# Nanobody design against an archaeal CARD domain-containing protein

A tryptophan on a loop marks the site studied here, with threonines on one side of it and several arginines and lysines nearby. The target is a CARD domain-containing protein from unclassified Candidatus Bathyarchaeota, possibly a single domain of it, and the binder is a 121-residue nanobody. Every statement about binding was inferred from predicted structures, and nothing was measured.

Target sequence: MARGERRRLLEGIVVLIRDTTWKCGRVERTVLEFLRNDIKGRGRARIKDMLERLEADGHKRSEFLDAIKRLEKRRIVKIMMPDSA

Starting nanobody: EVQLVESGGGLVQPGGSLRLSCAASGRSFSSSEMGWFRQAPGKGRELVASISSRDGIPYYPDSVEGRFTISRDNAKRMVYLQMNSLRAEDTAVYYCAARVRLPSGKHKDYWGQGTQVTVSS

The two are predicted to dock like this:
Amino acid sequence: MARGERRRLLEGIVVLIRDTTWKCGRVERTVLEFLRNDIKGRGRARIKDMLERLEADGHKRSEFLDAIKRLEKRRIVKIMMPDSA
Amino acid sequence: EVQLVESGGGLVQPGGSLRLSCAASGRSFSSSEMGWFRQAPGKGRELVASISSRDGIPYYPDSVEGRFTISRDNAKRMVYLQMNSLRAEDTAVYYCAARVRLPSGKHKDYWGQGTQVTVSS
């Protein structure tokens, strides 16, 4: 994933739409558990807010963003961008 | 520790229906993520349905979405897979699975012995 695409992604909202941890790696499961357990978010979160709360910085940030994209490809999550509404 | 026993497999013609049942015992059923997998000869296990312990949308891959429905009954400790519009390619051993979350954030997976589903004319 290109660097500019990752930066744009940070402004998006990730939404849980099919709830499974099966066939998911560790970083993917961490995202899913965050979305499952954040009672105020109700299965959604601003991506940058989630990454701050997970303390994902530096190389970890890229790993989490790549995991979110893999979850999106499987239609486990949906990514909503604010400038496309 | 979770023990799982599947039932309801059998022989059915294309276009037919079957309902698989999974009886679960052990301490962690209500907190477990439950799933159904299948394995055809010479192939790996394929996830065909999943349902969490929380209110959420079940997961299905495209190959079965619209035809298969997972449900759970926590009071009876049962998980079900309703399979409609069955096709020859659905022929497989079907396994019930439970995923228990550990305090460390890791998971422990438990598997049943499987039940055979054969779709043949």

Numbering runs sequentially along each chain, without an antibody numbering scheme. In the starting model, binder CDR1, CDR3 and framework residues surrounded target W22, while CDR2 lay along the target loop from I17 to T20. Each candidate was made from the best design so far, the baseline, and compared with it. Replacements always refer to the binder.

## 1. P58F and Y59A

In binder CDR2, P58 grazed target R18, and Y59 rested against target R18, T20 and I76. With P58F and Y59A, the predicted hold on the target loosened greatly.

No reliable pose emerged. Removing the tyrosine ring probably cost a broad contact surface, although replacing the rigid proline could also have contributed.

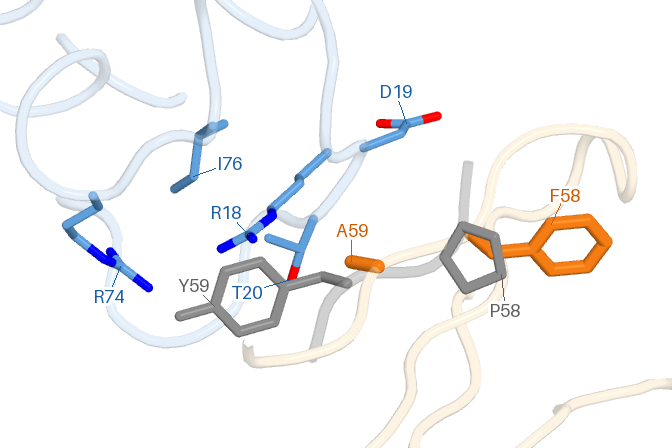
Y59A and P58F near target R18, T20 and I76, with old side chains in gray, new ones in orange and target residues in blue. In every panel, a dashed line is a polar contact in that particular model; only those that persist from model to model count as bonds in the text.

## 2. S50Y and I57W

S50 in CDR2 hydrogen-bonded to target T20 and W22. Binder I57 leaned on target I17 and made a backbone-to-backbone hydrogen bond with target D19. Once the binder acquired S50Y and I57W, the complex was predicted to be far less stable.

The model could not place this candidate with confidence. The large rings may have crowded the target loop, but their effects could not be separated.

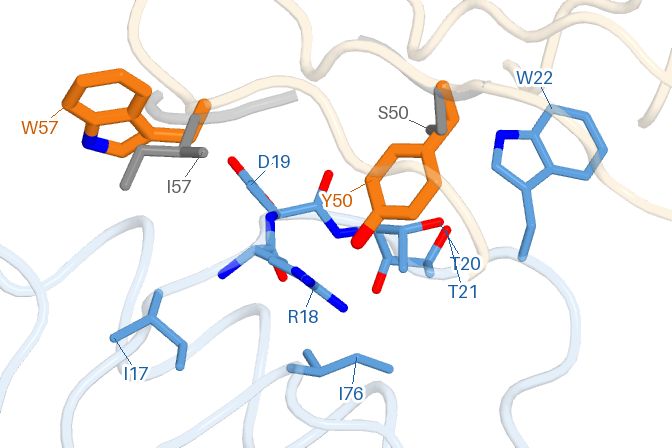
S50Y and I57W laid onto the earlier pose, near target I17, T20 and W22.

## 3. I57S

This candidate changed only I57, the CDR2 residue against target I17 and D19. Swapping in I57S was expected to leave a weaker binder.

The serine merely brushed D19, losing both the I17 packing and the backbone bond. Binder R54 gained contact with target R36, but S50 lost its bond to target W22, and binder D55 approached the like-charged target D19. Serine was probably too small to brace this stretch against the target.

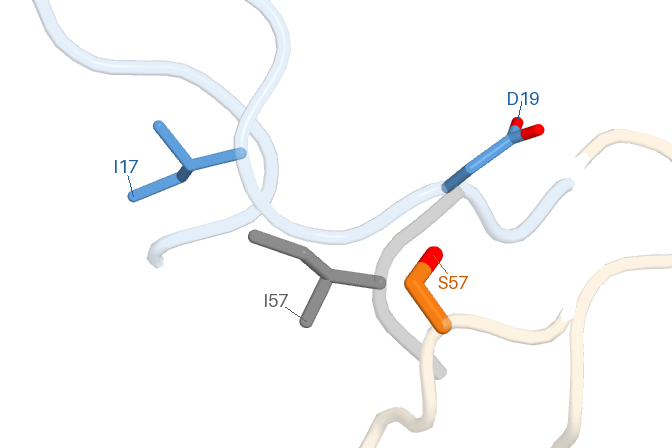
I57S beside target I17 and D19.

## 4. I57Y

Binder I57, with its I17 packing and D19 backbone bond, was next replaced by tyrosine. Relative to the baseline, I57Y left the predicted association about the same and was not adopted.

Y57 kept the backbone bond but no longer packed against target I17. Read alongside I57S, this suggested that the backbone pairing mattered more than that particular side-chain contact.

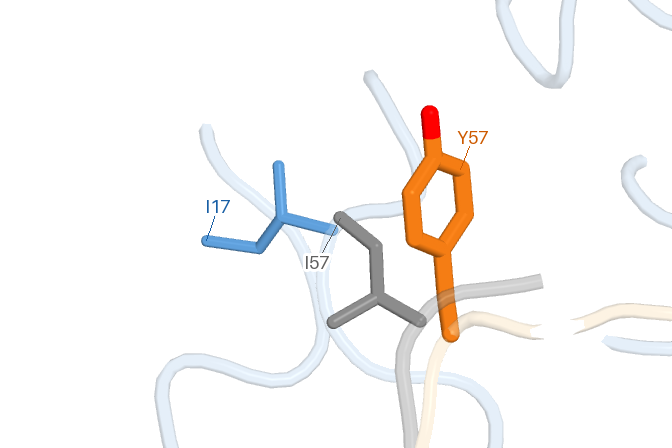
I57Y beside target I17.

## 5. D109S

D109 in CDR3 lay against target W22. The binder with D109S was predicted to underperform the baseline by a wide margin.

It had no dependable pose. The aspartate may have helped enclose the tryptophan or shape CDR3, though its modest contact did not fully explain so large a loss.

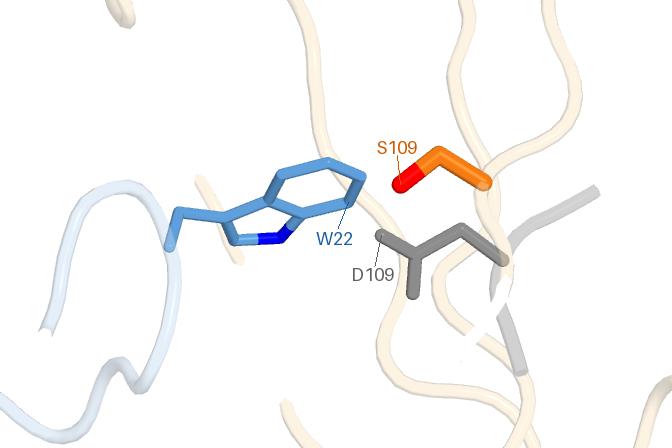
D109S beside target W22.

## 6. P58W and Y59W

This candidate returned to binder P58, at the edge of target R18, and Y59, against target R18, T20 and I76. With P58W and Y59W, the modelled grip on the target weakened.

The binding arrangement was uncertain. Position 59 stayed aromatic, so aromatic character alone did not secure this patch. Adjacent tryptophans may have been too bulky, or the proline may have been needed for the backbone shape.

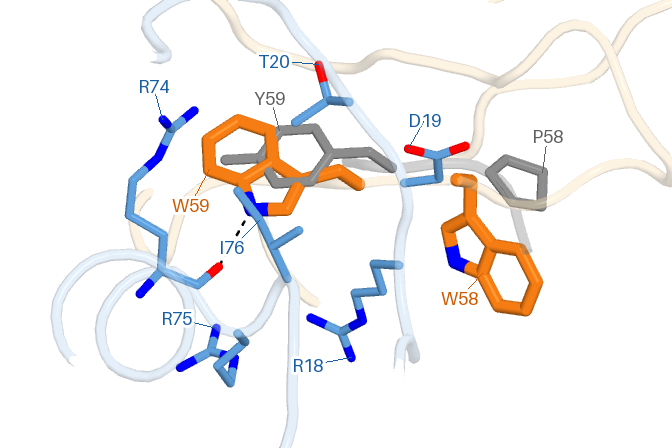
Y59W and P58W near target R18, T20, R75 and I76.

## 7. R54P and I57V

In CDR2, R54 made only glancing contact with target R36, while I57 met target I17 and D19. Given R54P and I57V, the computed complex was much less stable.

No trustworthy pose was found. Valine is a mild change from isoleucine, whereas proline restricts the backbone and could have bent CDR2 away from D19. Neither replacement was tested alone.

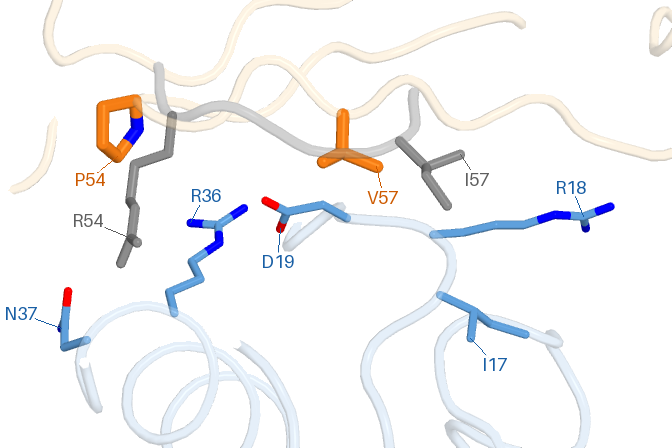
I57V and R54P laid onto the earlier pose, near target I17, D19 and R36.

## 8. G35P and R99Q

G35 in CDR1 lay just within reach of target W22. R99 in CDR3 packed against that tryptophan and hydrogen-bonded to target T21, including its backbone. Introducing G35P and R99Q gave a far weaker predicted binder.

The complex could not be modelled confidently. Proline at position 35 could have disturbed the strand beneath W22, but this pair alone could not show which replacement was responsible.

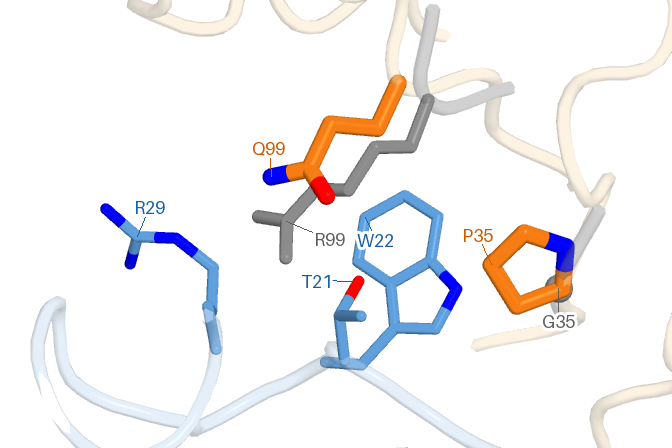
R99Q and G35P laid onto the earlier pose, near target T21 and W22.

## 9. M34W and R99L

M34 in CDR1 only skimmed target W22, while binder R99 engaged both T21 and W22. Compared with the baseline, M34W and R99L scarcely altered the predicted association, and neither was kept.

The pose shifted. W34 remained marginal, and L99 packed against target T20 and W22 without the arginine's hydrogen bonds. Binder E33 exchanged its bonds to target T20 and T21 for a salt bridge with target R18, and binder S32 reached target D19. These gains and losses apparently cancelled.

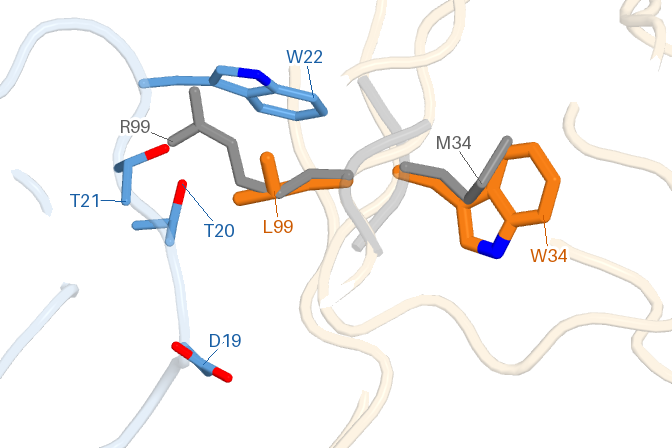
R99L and M34W near target T20, T21 and W22, with the old binder laid onto the new pose.

## 10. R99Q and H107Y

Both positions lie in CDR3, where R99 contacted target T21 and W22, and H107 rested on target R29. The binder with R99Q and H107Y was predicted to outbind the baseline and took its place.

In a shifted pose, Q99 hydrogen-bonded to target T20 and T21, including the T21 backbone, while staying against W22. Y107 bonded to target D19 and R36 and packed against them and T21. Binder E33 again traded its threonine bonds for a salt bridge with target R18. Binder S50 now bonded to R18 and packed against W22, and S52 also met R18.

Glutamine can both donate and accept hydrogen bonds, which suits threonines, and tyrosine offers a ring with a polar tip. Credit belonged to the pair, although the result pointed to G35P as the likelier problem in candidate 8.

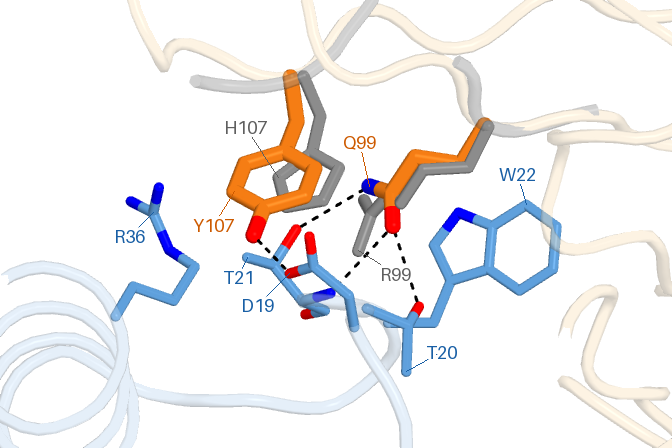
R99Q and H107Y near target D19, T20, T21, W22 and R36, with the old binder laid onto the new pose.

## 11. G35S

Binder G35, in CDR1, had only slight contact with target W22. With G35S, the predicted hold on the target slackened sharply.

No convincing pose remained. Since both serine and proline here accompanied large losses, glycine probably left room for the tryptophan that even a small side chain would take up.

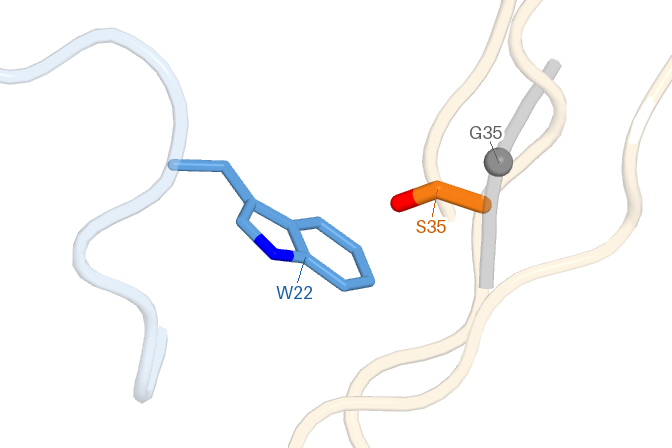
G35S beside target W22.

## 12. S50D

S50 in CDR2 hydrogen-bonded to target R18 and touched W22. When the binder acquired S50D, the complex was expected to be more stable, and this candidate became the baseline.

D50 formed salt bridges with target R18 and R74 while keeping the W22 contact, and binder E33 added packing against R18. A compact acidic side chain probably suited this spot because it could pair with the arginines without crowding the tryptophan.

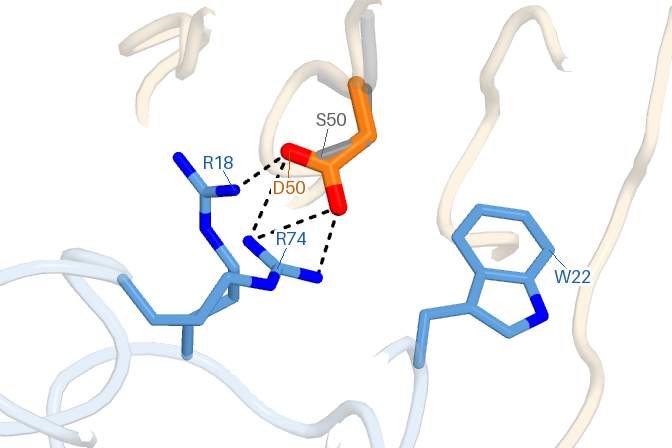
S50D among target R18, W22 and R74.

## 13. G56L and Y59F

In CDR2, G56 had no consistent target contact, and Y59 by now rested against target K73 and R74. Swapping in G56L and Y59F produced a stronger predicted binder, so both were carried forward.

L56 made no lasting contact either, and F59 kept the same partners. Binder I57 gained packing against target I17 and R75, while binder E33 lost its packing against R18. The tyrosine hydroxyl appeared dispensable, and CDR2 may have settled more snugly, but the contacts did not reveal which replacement helped.

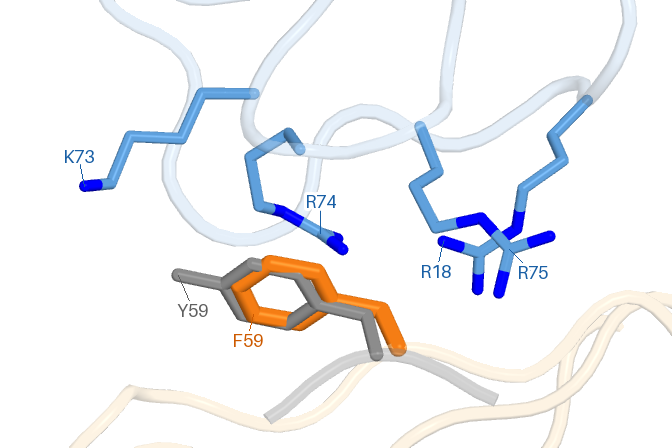
Y59F near target R18, K73, R74 and R75.

## 14. E33H and P58E

Binder E33, in CDR1, formed a salt bridge with target R18 and packed against T20 and W22. The backbone of binder P58 hydrogen-bonded to target R75. Relative to the baseline, E33H and P58E weakened the predicted association and were dropped.

H33 touched R18, T20 and W22 but made no salt bridge, while E58 preserved the backbone bond. Binder F59 gained contact with R18, and D50 lost its bridge to target R74. Reduced charge pairing was a plausible cause, though P58E could not be cleared.

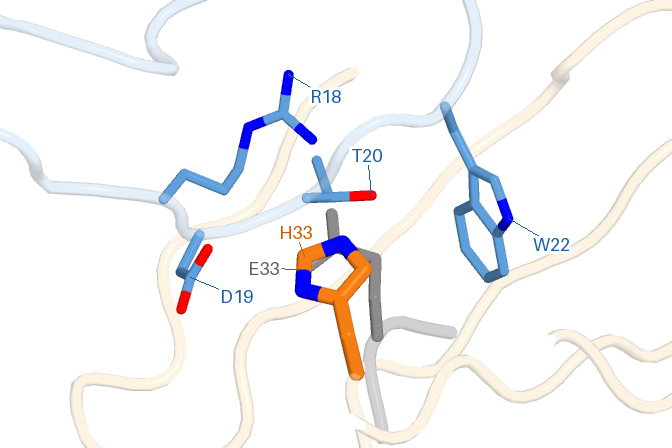
E33H near target R18, T20 and W22.

## 15. I51P

I51 in CDR2 had only a fleeting contact with target R18. The binder with I51P was predicted to fall far short of the baseline.

Its placement was unreliable. So slight a contact could hardly explain the loss. More likely, proline, which lacks a backbone NH, distorted the strand carrying binder D50 and S52.

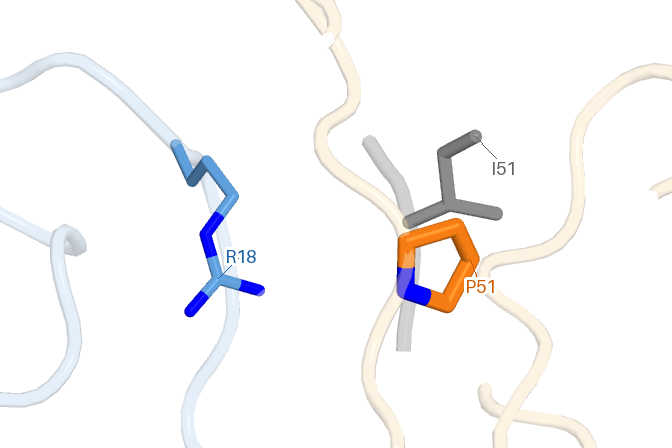
I51P beside target R18.

## 16. F59W and Q99F

F59 in CDR2 lay against target K73 and R74. Q99 in CDR3 bonded to target T20 and T21 and packed against W22. With F59W and Q99F, the computed hold on the target became much looser.

The model offered no credible pose. Phenylalanine cannot supply glutamine's side-chain hydrogen bonds, but leucine had been tolerated at 99 in another background, so bulk at either position may have mattered too.

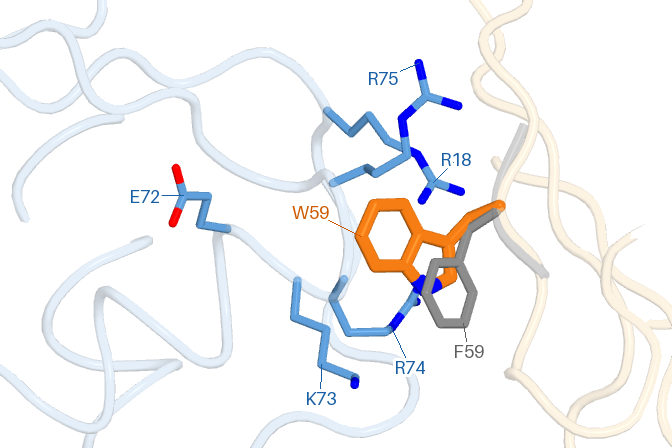
F59W and Q99F laid onto the earlier pose, near target R18, K73, R74 and R75.

## 17. E33A

This candidate changed only binder E33, which bridged to target R18 and packed against T20 and W22. With the binder carrying E33A, the complex was predicted to be far less stable, and the baseline stood.

A33 made only faint contact with target D19, T20 and W22. Binder D50 lost its bridge to target R74, and I57 lost its packing against R75. New contacts from binder F59 to target R18 and binder R101 to target N37 did not compensate. Glutamate apparently supplied both charge and shape, whereas histidine had retained only the packing.

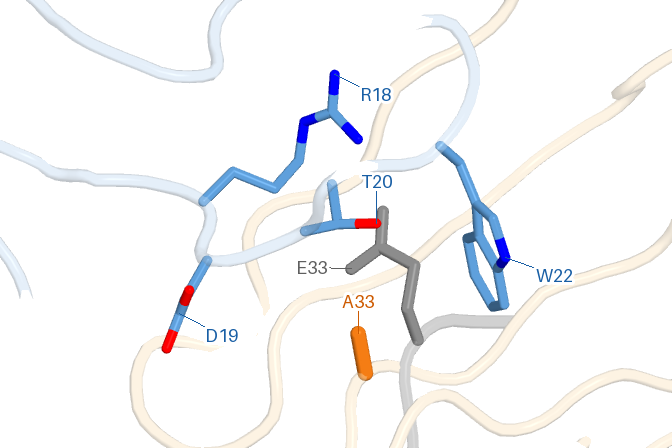
E33A near target R18, D19, T20 and W22.

## The resulting design

The best design was candidate 13, carrying S50D, G56L, Y59F, R99Q and H107Y. It was predicted to bind far better than the starting nanobody, with moderate confidence in the modelled interface.

Final sequence: EVQLVESGGGLVQPGGSLRLSCAASGRSFSSSEMGWFRQAPGKGRELVADISSRDLIPFYPDSVEGRFTISRDNAKRMVYLQMNSLRAEDTAVYYCAAQVRLPSGKYKDYWGQGTQVTVSS

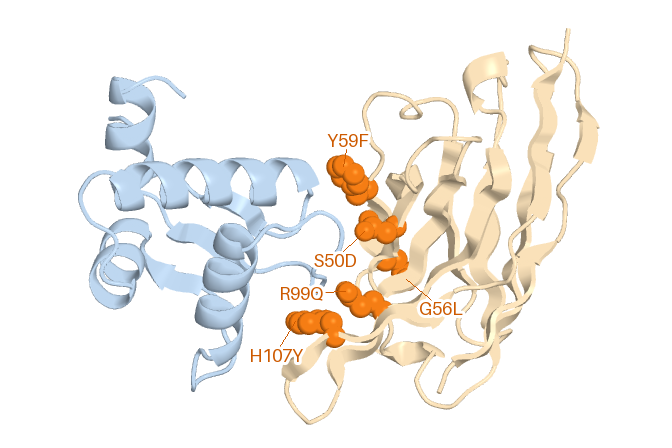
The final complex, with the target in pale blue, the binder in pale orange and side chains that differ from the start as orange spheres.

## What this target wants

The predictions favored enclosing target W22 without crowding it. Binder E33, F37, D50, A97, Q99 and D109 surrounded the ring, with D109 also hydrogen-bonding to it in the final model. Glycine at 35 and aspartate at 109 each fared far better than serine.

Around target R18 and R74, the models favored acidic side chains at binder positions 33 and 50, both supported by single replacements. Along target D19 to T21, they favored hydrogen-bonding partners, with glutamine at 99 and tyrosine at 107 supported as a pair. Near target I17 and K73 to R75, they favored isoleucine at 57, proline retained at 58 and phenylalanine at 59, the last adopted together with leucine at 56.

The predictions argued against removing the charge at 33, shrinking 57 to serine, or putting proline at 51. New prolines at 35 and 54 and large rings at 50, 58 and 99 also accompanied losses, as did tryptophan at 57 or 59, though only in paired replacements. Even positions with little target contact, such as 35 and 51, called for care.